The target is an HMA domain-containing protein from Polaribacter glomeratus.

Target sequence: MNKKKKKMKTKNNEKKSLRKTISYLFFFIILIFSNCNKDDTQPNCGCDSETKAIINESTQLIGAITYKEQTQSNSYYTNRYWITITDSSCSNCAQHMIVCNEDLITNEILSILNSQTSLNVKFSGELKEVCEKRFDISNISYQLLTLTKIELQ

Starting minibinder sequence: QSGPVDWRQFGRDLYEAAKDVMAMKNPSDEDYEALFEKLKAVFAKHFNLNEARIRLLREMLETYKRGFRAGEAKPADLVEIMDSLGFIFAQ

Here is the predicted structure of the unmutated complex.
Amino acid sequence: MNKKKKKMKTKNNEKKSLRKTISYLFFFIILIFSNCNKDDTQPNCGCDSETKAIINESTQLIGAITYKEQTQSNSYYTNRYWITITDSSCSNCAQHMIVCNEDLITNEILSILNSQTSLNVKFSGELKEVCEKRFDISNISYQLLTLTKIELQ
Amino acid sequence: QSGPVDWRQFGRDLYEAAKDVMAMKNPSDEDYEALFEKLKAVFAKHFNLNEARIRLLREMLETYKRGFRAGEAKPADLVEIMDSLGFIFAQ
């Protein structure tokens, strides 16, 4: 039998020492640029990242605030408060905004959420990019939200 | 906001309906059809269903199925997608 053995890709393991060296260089590069304060090193995603959009208080935007419980170990942004907006003119639209600064959520709202599983709120804040790569389904979006105001509708 | 939706129980019901498919390495078309029937029951428990809503549920499950088979979706996305559909139905 002279069938060519399948060409097994024998690509080597990535060198662990190289990855460690790259990590040290990244940290060292940050220190070299440090004649600015540390706050100049803004991450690409997350609650401390660049504001991508602003929801002005004057917009009087309404969303449903809920508490997203963890139901499995690989859930996204669980044990957090979410504000969700749907649009009656779009039958498959949802915008999920995961709250960064939960201390802005008032005790009144928290008390109601213990007896109701959702509540309509009027809110404003700054939208930021989530870090988790999510499977995109058209017209469903996920963002982080730093609240500037939240109140009962 | 009409009728009360128990979002925590809805989330638990979704997980219970989906957990077997979520644990499978390569769910078959028959597995997804069985899941669709379970999801219809979960959504009927918490919302009013009509033909348009049932079609949308199937469309979203089919989209997940294609995404999972393409290596683009993960099992957690299934439950998240269905939870999002619940908010759409609640409006």

All structures and binding effects described here are computed, so however plausible, they remain unmeasured predictions.

The first variant carries I81->H in the binder's helix 4 and ranks worse than the starting design, its parent. Isoleucine lies against the target's F135 and I137, whereas histidine touches I137 and I140 and lets go of F135. A polar ring is probably a poor substitute for a branched hydrocarbon in this nonpolar patch.

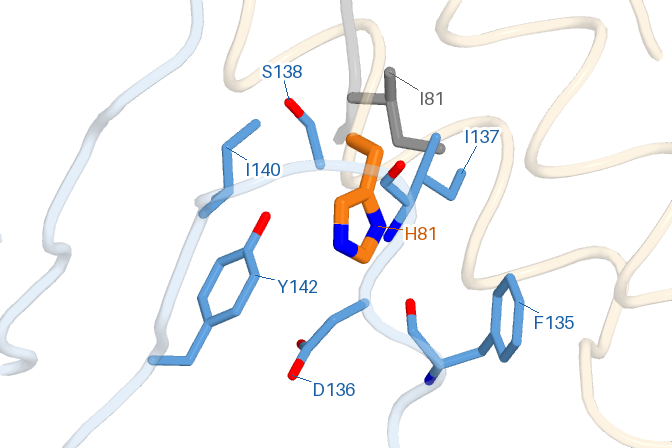
I81->H near target F135, I137 and I140, with the old side chain in gray, the new one in orange and target residues in blue. Only one of the repeated predictions is pictured each time, with dashes for its possible hydrogen bonds; some don't hold up in repeat predictions, and the text doesn't count them.

Combining D6->Y, L56->H and Y64->F is predicted to impair binding. In the binder's opening loop, Y6 gains packing against target T117. In helix 3, however, H56 only grazes the target's N92, on which leucine rested, while position 64 remains at the fringe of target F135. Hydrogen bonds from binder W7 to target S118 and from binder Q91 to target T86 also disappear. No single mutation can be assigned the blame.

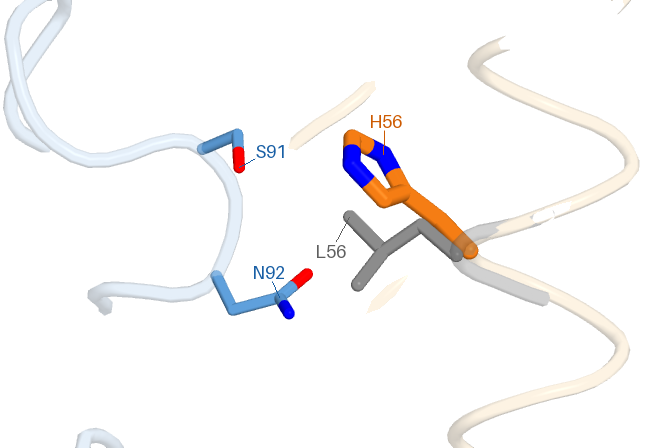
L56->H beside target S91 and N92.

With A76->H in helix 4, the design ranks about the same as the parent. The larger side chain extends alanine's contact with target N74 to S75 and Y76, but binder E80 loses its salt bridge to target K68. Gain and loss may cancel, and the parent is retained.

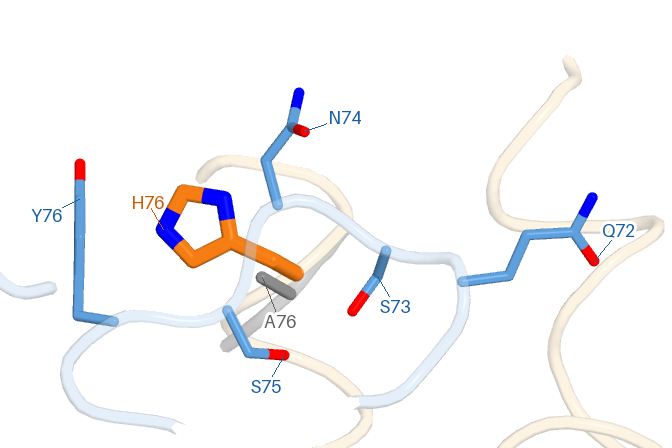
A76->H along the target loop from Q72 to Y76.

The triple mutation A73->L, S84->A and I88->E ranks far worse, and no reliable bound structure emerges. In the parent, the binder's loop residue A73 touches target F135. On helix 4, S84 hydrogen-bonds to target H96 and Y142, and I88 nestles against target N92, C93 and A94. Added bulk at 73, a missing hydroxyl at 84 and a charge at 88 could each contribute.

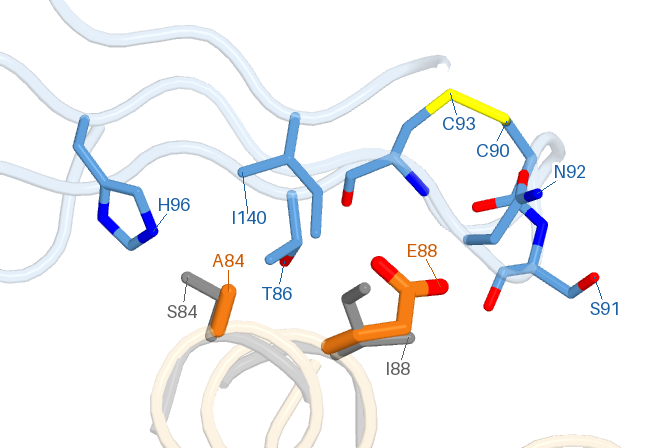
I88->E and S84->A laid onto the parent's pose, near target N92, C93, H96 and I140.

E72->D, in the loop before helix 4, leaves predicted binding essentially unchanged. Both acids lie against target F135, so this contact seems to tolerate a side chain shorter by one methylene. The mutation is not carried forward.

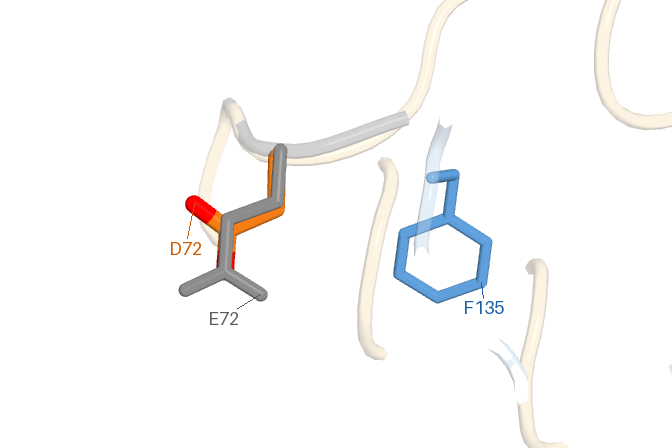
E72->D next to target F135.

D77->E in helix 4 is predicted to improve binding. Aspartate simply rests on target F135; glutamate keeps that contact, reaches R134 and forms a hydrogen bond to the F135 backbone. The extra length probably brings the carboxylate within range of its partner. Binder R8 and E80 lose their salt bridges to target E69 and K68, respectively, although E80 now pairs with target R134. This variant becomes the parent.

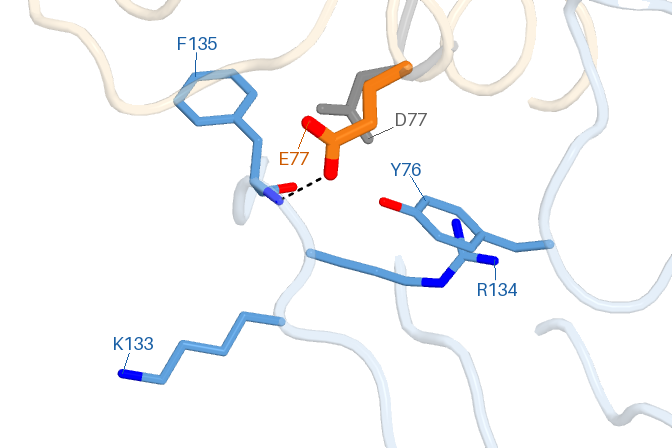
D77->E beside target K133, R134 and F135.

A variant with D6->T, Y15->P and A73->I is expected to be a much weaker binder, and its position on the target is uncertain. In the parent, D6 hardly meets target T117, Y15 in helix 1 leans on target Q72, and A73 touches target F135. Proline removes an aromatic ring and tends to disrupt helices, while isoleucine adds bulk to the loop. This variant cannot separate those effects.

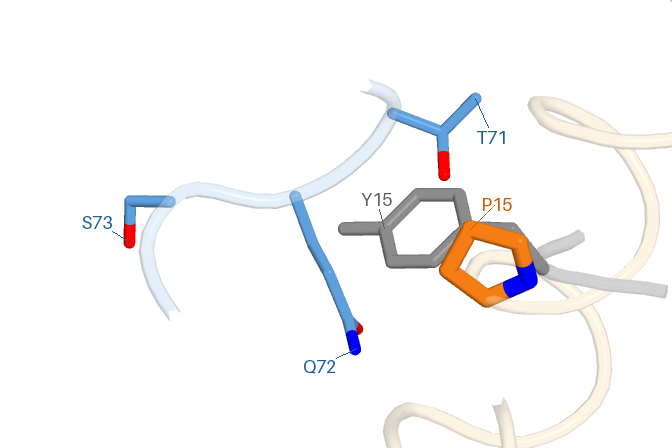
Y15->P opposite target T71, Q72 and S73.

On its own, S84->Q is predicted to destabilize the complex greatly. Serine hydrogen-bonds to target H96 and Y142 and fits against H96 and I140. Glutamine retains the bond to H96 and lies against W82 and Y142, but gives up the Y142 hydrogen bond and the I140 contact. Farther away, binder W7 loses its backbone hydrogen bond to target T117. The longer side chain probably shifts the binder at a site better suited to a small polar group.

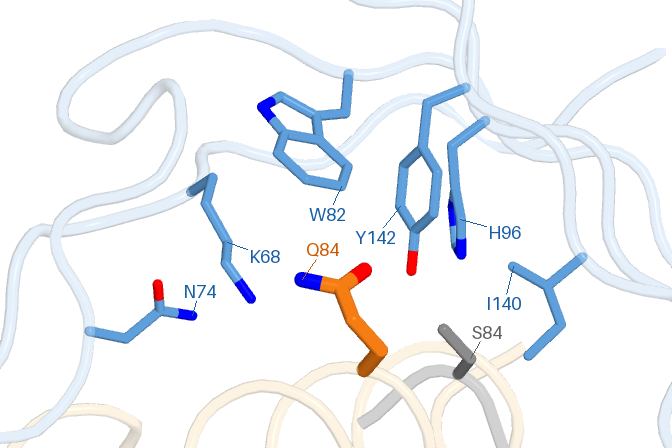
S84->Q among target W82, H96, I140 and Y142.

Together, E72->R, A73->L and E77->A rank far worse, leaving no dependable model of the complex. All three binder positions touch target F135 in the parent. The mutations reverse a charge, enlarge a small loop residue and remove the carboxylate that bonds to the F135 backbone. Losing E77 is a plausible cost given its earlier benefit, but the other two may matter as much.

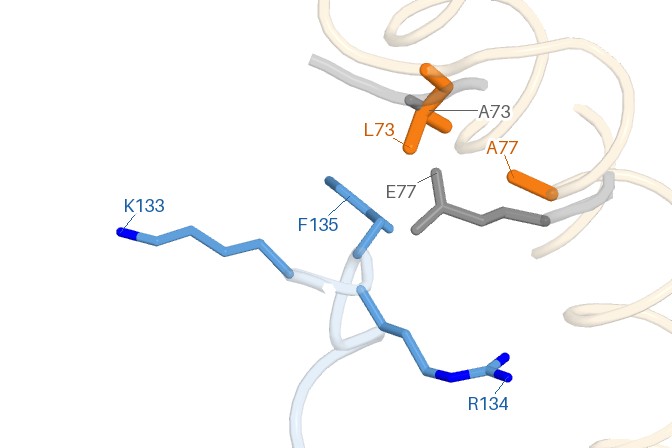
E77->A and A73->L near target K133, R134 and F135.

The variant bearing G67->N, E80->K and I88->F is predicted to bind much more weakly, with no well-defined placement. In the parent, G67 in helix 3 only skims target F135. Lysine at 80 replaces the salt-bridge partner of target R134 with a like charge, and phenylalanine at 88 may be too large for the space by target N92, C93 and A94. Either explanation is reasonable, and neither is tested separately.

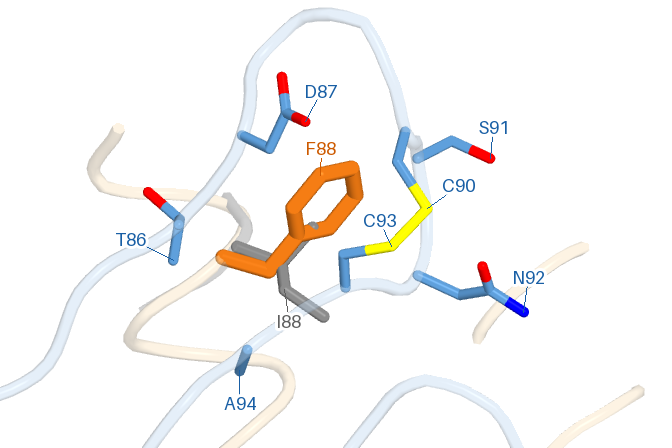
I88->F laid onto the parent's pose, beside target N92, C93 and A94.

Y15->N, E80->N and Q91->H in combination are predicted to impair binding severely. N15 has only a glancing contact with target Q72, and neutral N80 cannot form the salt bridge to target R134. At the binder's C terminus, H91 still touches target T86 but lacks glutamine's hydrogen bonds to T86 and to the backbone of D87 and S88. The decline may reflect the sum of these scattered losses.

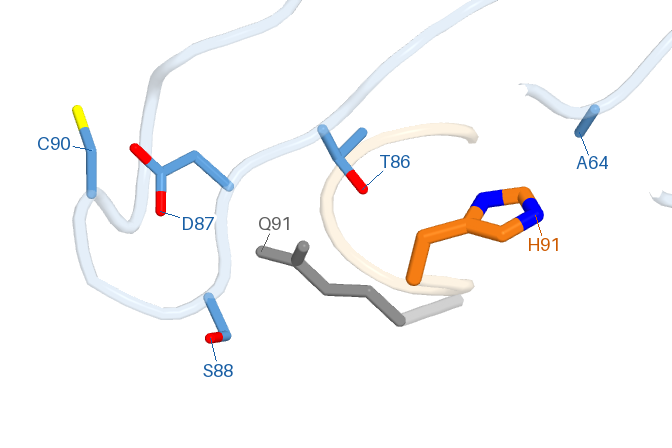
Q91->H near target T86, D87 and S88.

The set R12->M, E80->Q and I81->M also ranks far worse. In helix 1, methionine makes no lasting target contact where R12 paired with target E69, although binder R8 takes up that pairing. Q80 exchanges the salt bridge to target R134 for a hydrogen bond to N74 and packing on Y76. M81 preserves isoleucine's contacts with target F135 and I137. The lost charges are natural suspects, but a poorer methionine fit cannot be excluded.

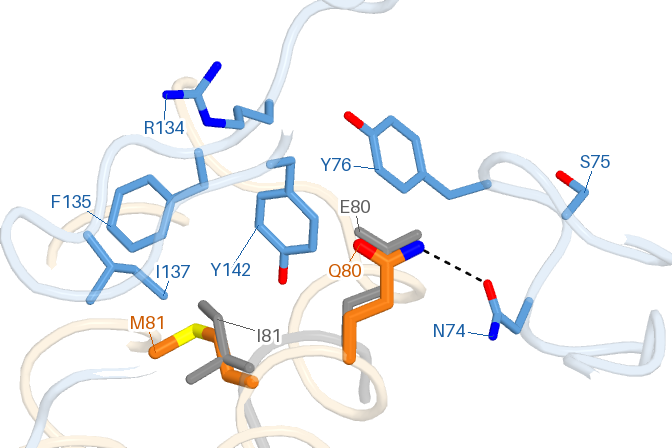
E80->Q and I81->M near target N74, Y76, R134, F135 and I137.

A73->I alone is expected to give a much weaker binder, for which no trustworthy bound arrangement is found. Alanine presents only a methyl group to target F135, and a branched side chain may crowd the ring or distort the binder's loop. This mutation is therefore enough to account for a large decline in the earlier variant containing it. Crowding would also fit both variants with leucine here, though those carry other mutations.

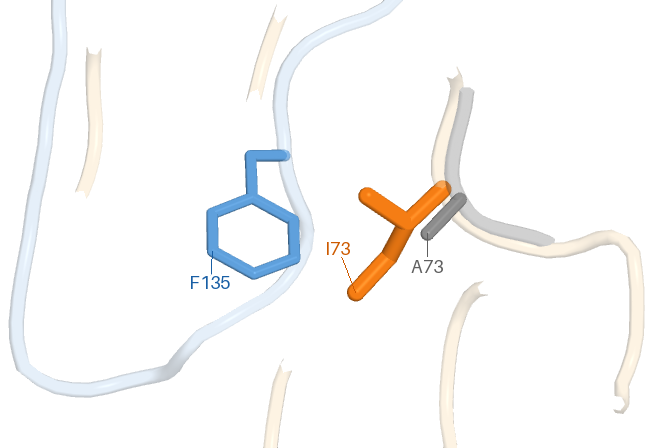
A73->I beside target F135.

Introduced into the parent that contains E77, A76->H ranks better. Alanine here scarcely reaches target S75, whereas H76 lies against target Q72, N74 and Y76 and makes a backbone hydrogen bond with Q72. The same mutation was neutral beside D77. There it came with the loss of the salt bridge to target K68, which this parent already lacks, so the added contacts may now come at less cost. H76 joins E77 in the new parent.

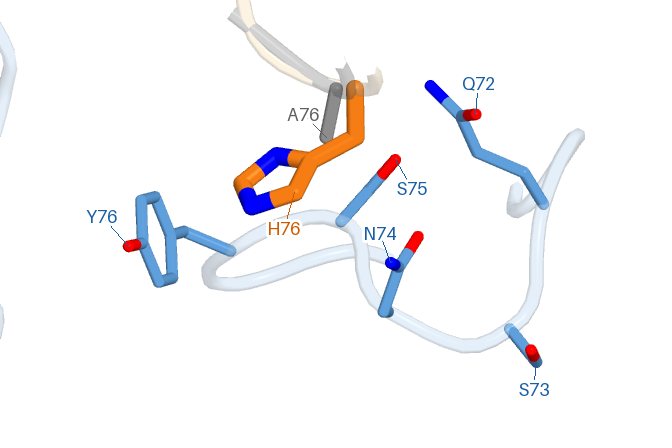
A76->H beside target Q72, N74 and Y76.

In this background, I81->H is predicted to destabilize the complex substantially. Histidine keeps the contact with target I137 and hydrogen-bonds to the backbone of F135, but no longer packs against F135 as isoleucine does. Binder H76 also loses its packing on target Q72. The new hydrogen bond apparently cannot repay the lost nonpolar fit.

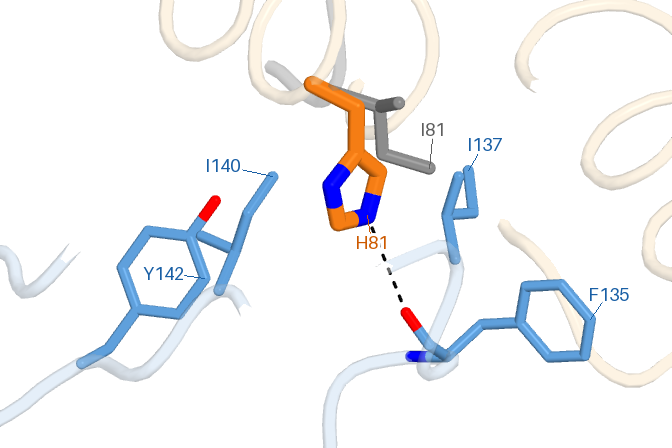
I81->H near target F135, I137, I140 and Y142.

With G11->R, A34->R and T63->L, the design is predicted to bind more tightly. In helix 1, glycine merely brushes target T71, while arginine is long enough to hydrogen-bond to target T66 and the backbone of Y67. Position 34 in helix 2 has no persistent target contact before or after, and L63 in helix 3 touches target F135 more lightly than threonine did. Binder F87 gains contact with target H96, while H76 releases target Q72 and D83 loses its salt bridge to target K68. R11 offers the clearest explanation, but its effect is not isolated. All three mutations pass into the parent.

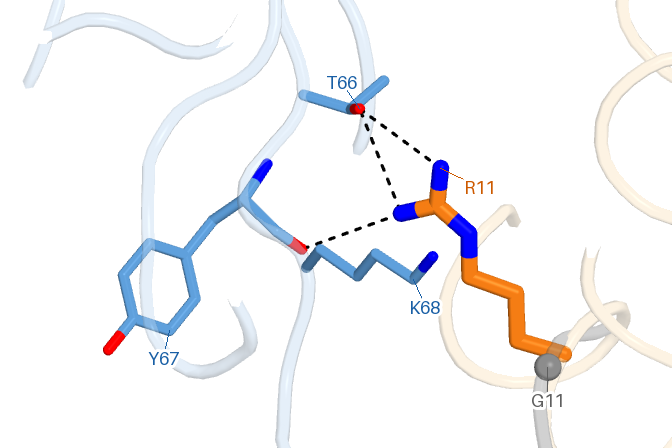
G11->R near target T66, Y67 and K68.

Applied to this parent, I81->H ranks far worse. Histidine again touches target I137 and trades packing on F135 for a hydrogen bond to its backbone. Loss of that packing is common to all three backgrounds, which suggests that the site needs a hydrophobic side chain. I81 stays.

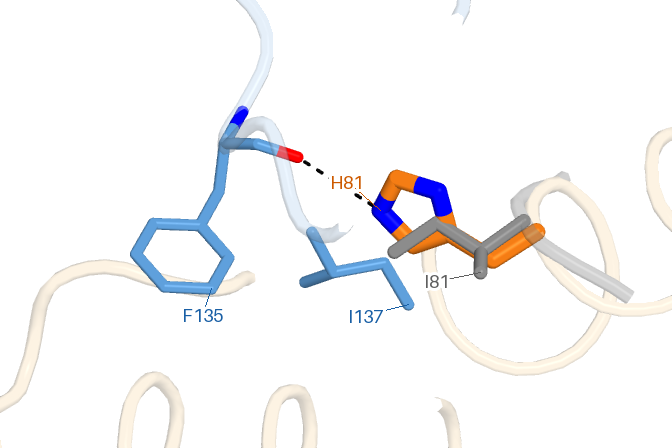
I81->H beside target F135 and I137.

The best design overall carries G11->R, A34->R, T63->L, A76->H and D77->E. It ranks far better than the starting design, and its interface is predicted with confidence.

Final sequence: QSGPVDWRQFRRDLYEAAKDVMAMKNPSDEDYERLFEKLKAVFAKHFNLNEARIRLLREMLELYKRGFRAGEAKPHELVEIMDSLGFIFAQ

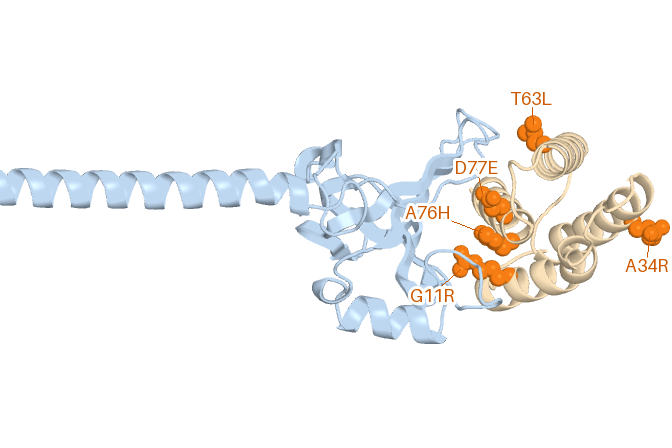
The final complex, with the target in pale blue, the binder in pale orange and the side chains that differ from the start as orange spheres.

Against this target, the predictions favor an interface carried mainly by helix 4 and the loop before it. Around target F135 and I137, they favor hydrophobic isoleucine at binder position 81, small alanine at 73, and a glutamate at 77 that reaches the F135 backbone. Position 84 suits a small hydrogen-bonding residue facing target H96, and, with E77 present, histidine at 76 fills the space along target N74 to Y76. Helix 1 adds W7 by target T117 and S118, R8 paired with target E69, and a long hydrogen-bond donor at 11 facing target T66 and Y67.

The evidence for keeping binder Y15 on target Q72, acidic E80 opposite target R134, I88 against target N92 to A94, and Q91 by target T86 is less direct, because these change only in combinations. Binder F87, spread across target A64, T66, T84 and H96, is prominent but never mutated. The changes the predictions most clearly disfavor are a polar ring at 81, a bulky branched residue at 73 and a longer side chain at 84.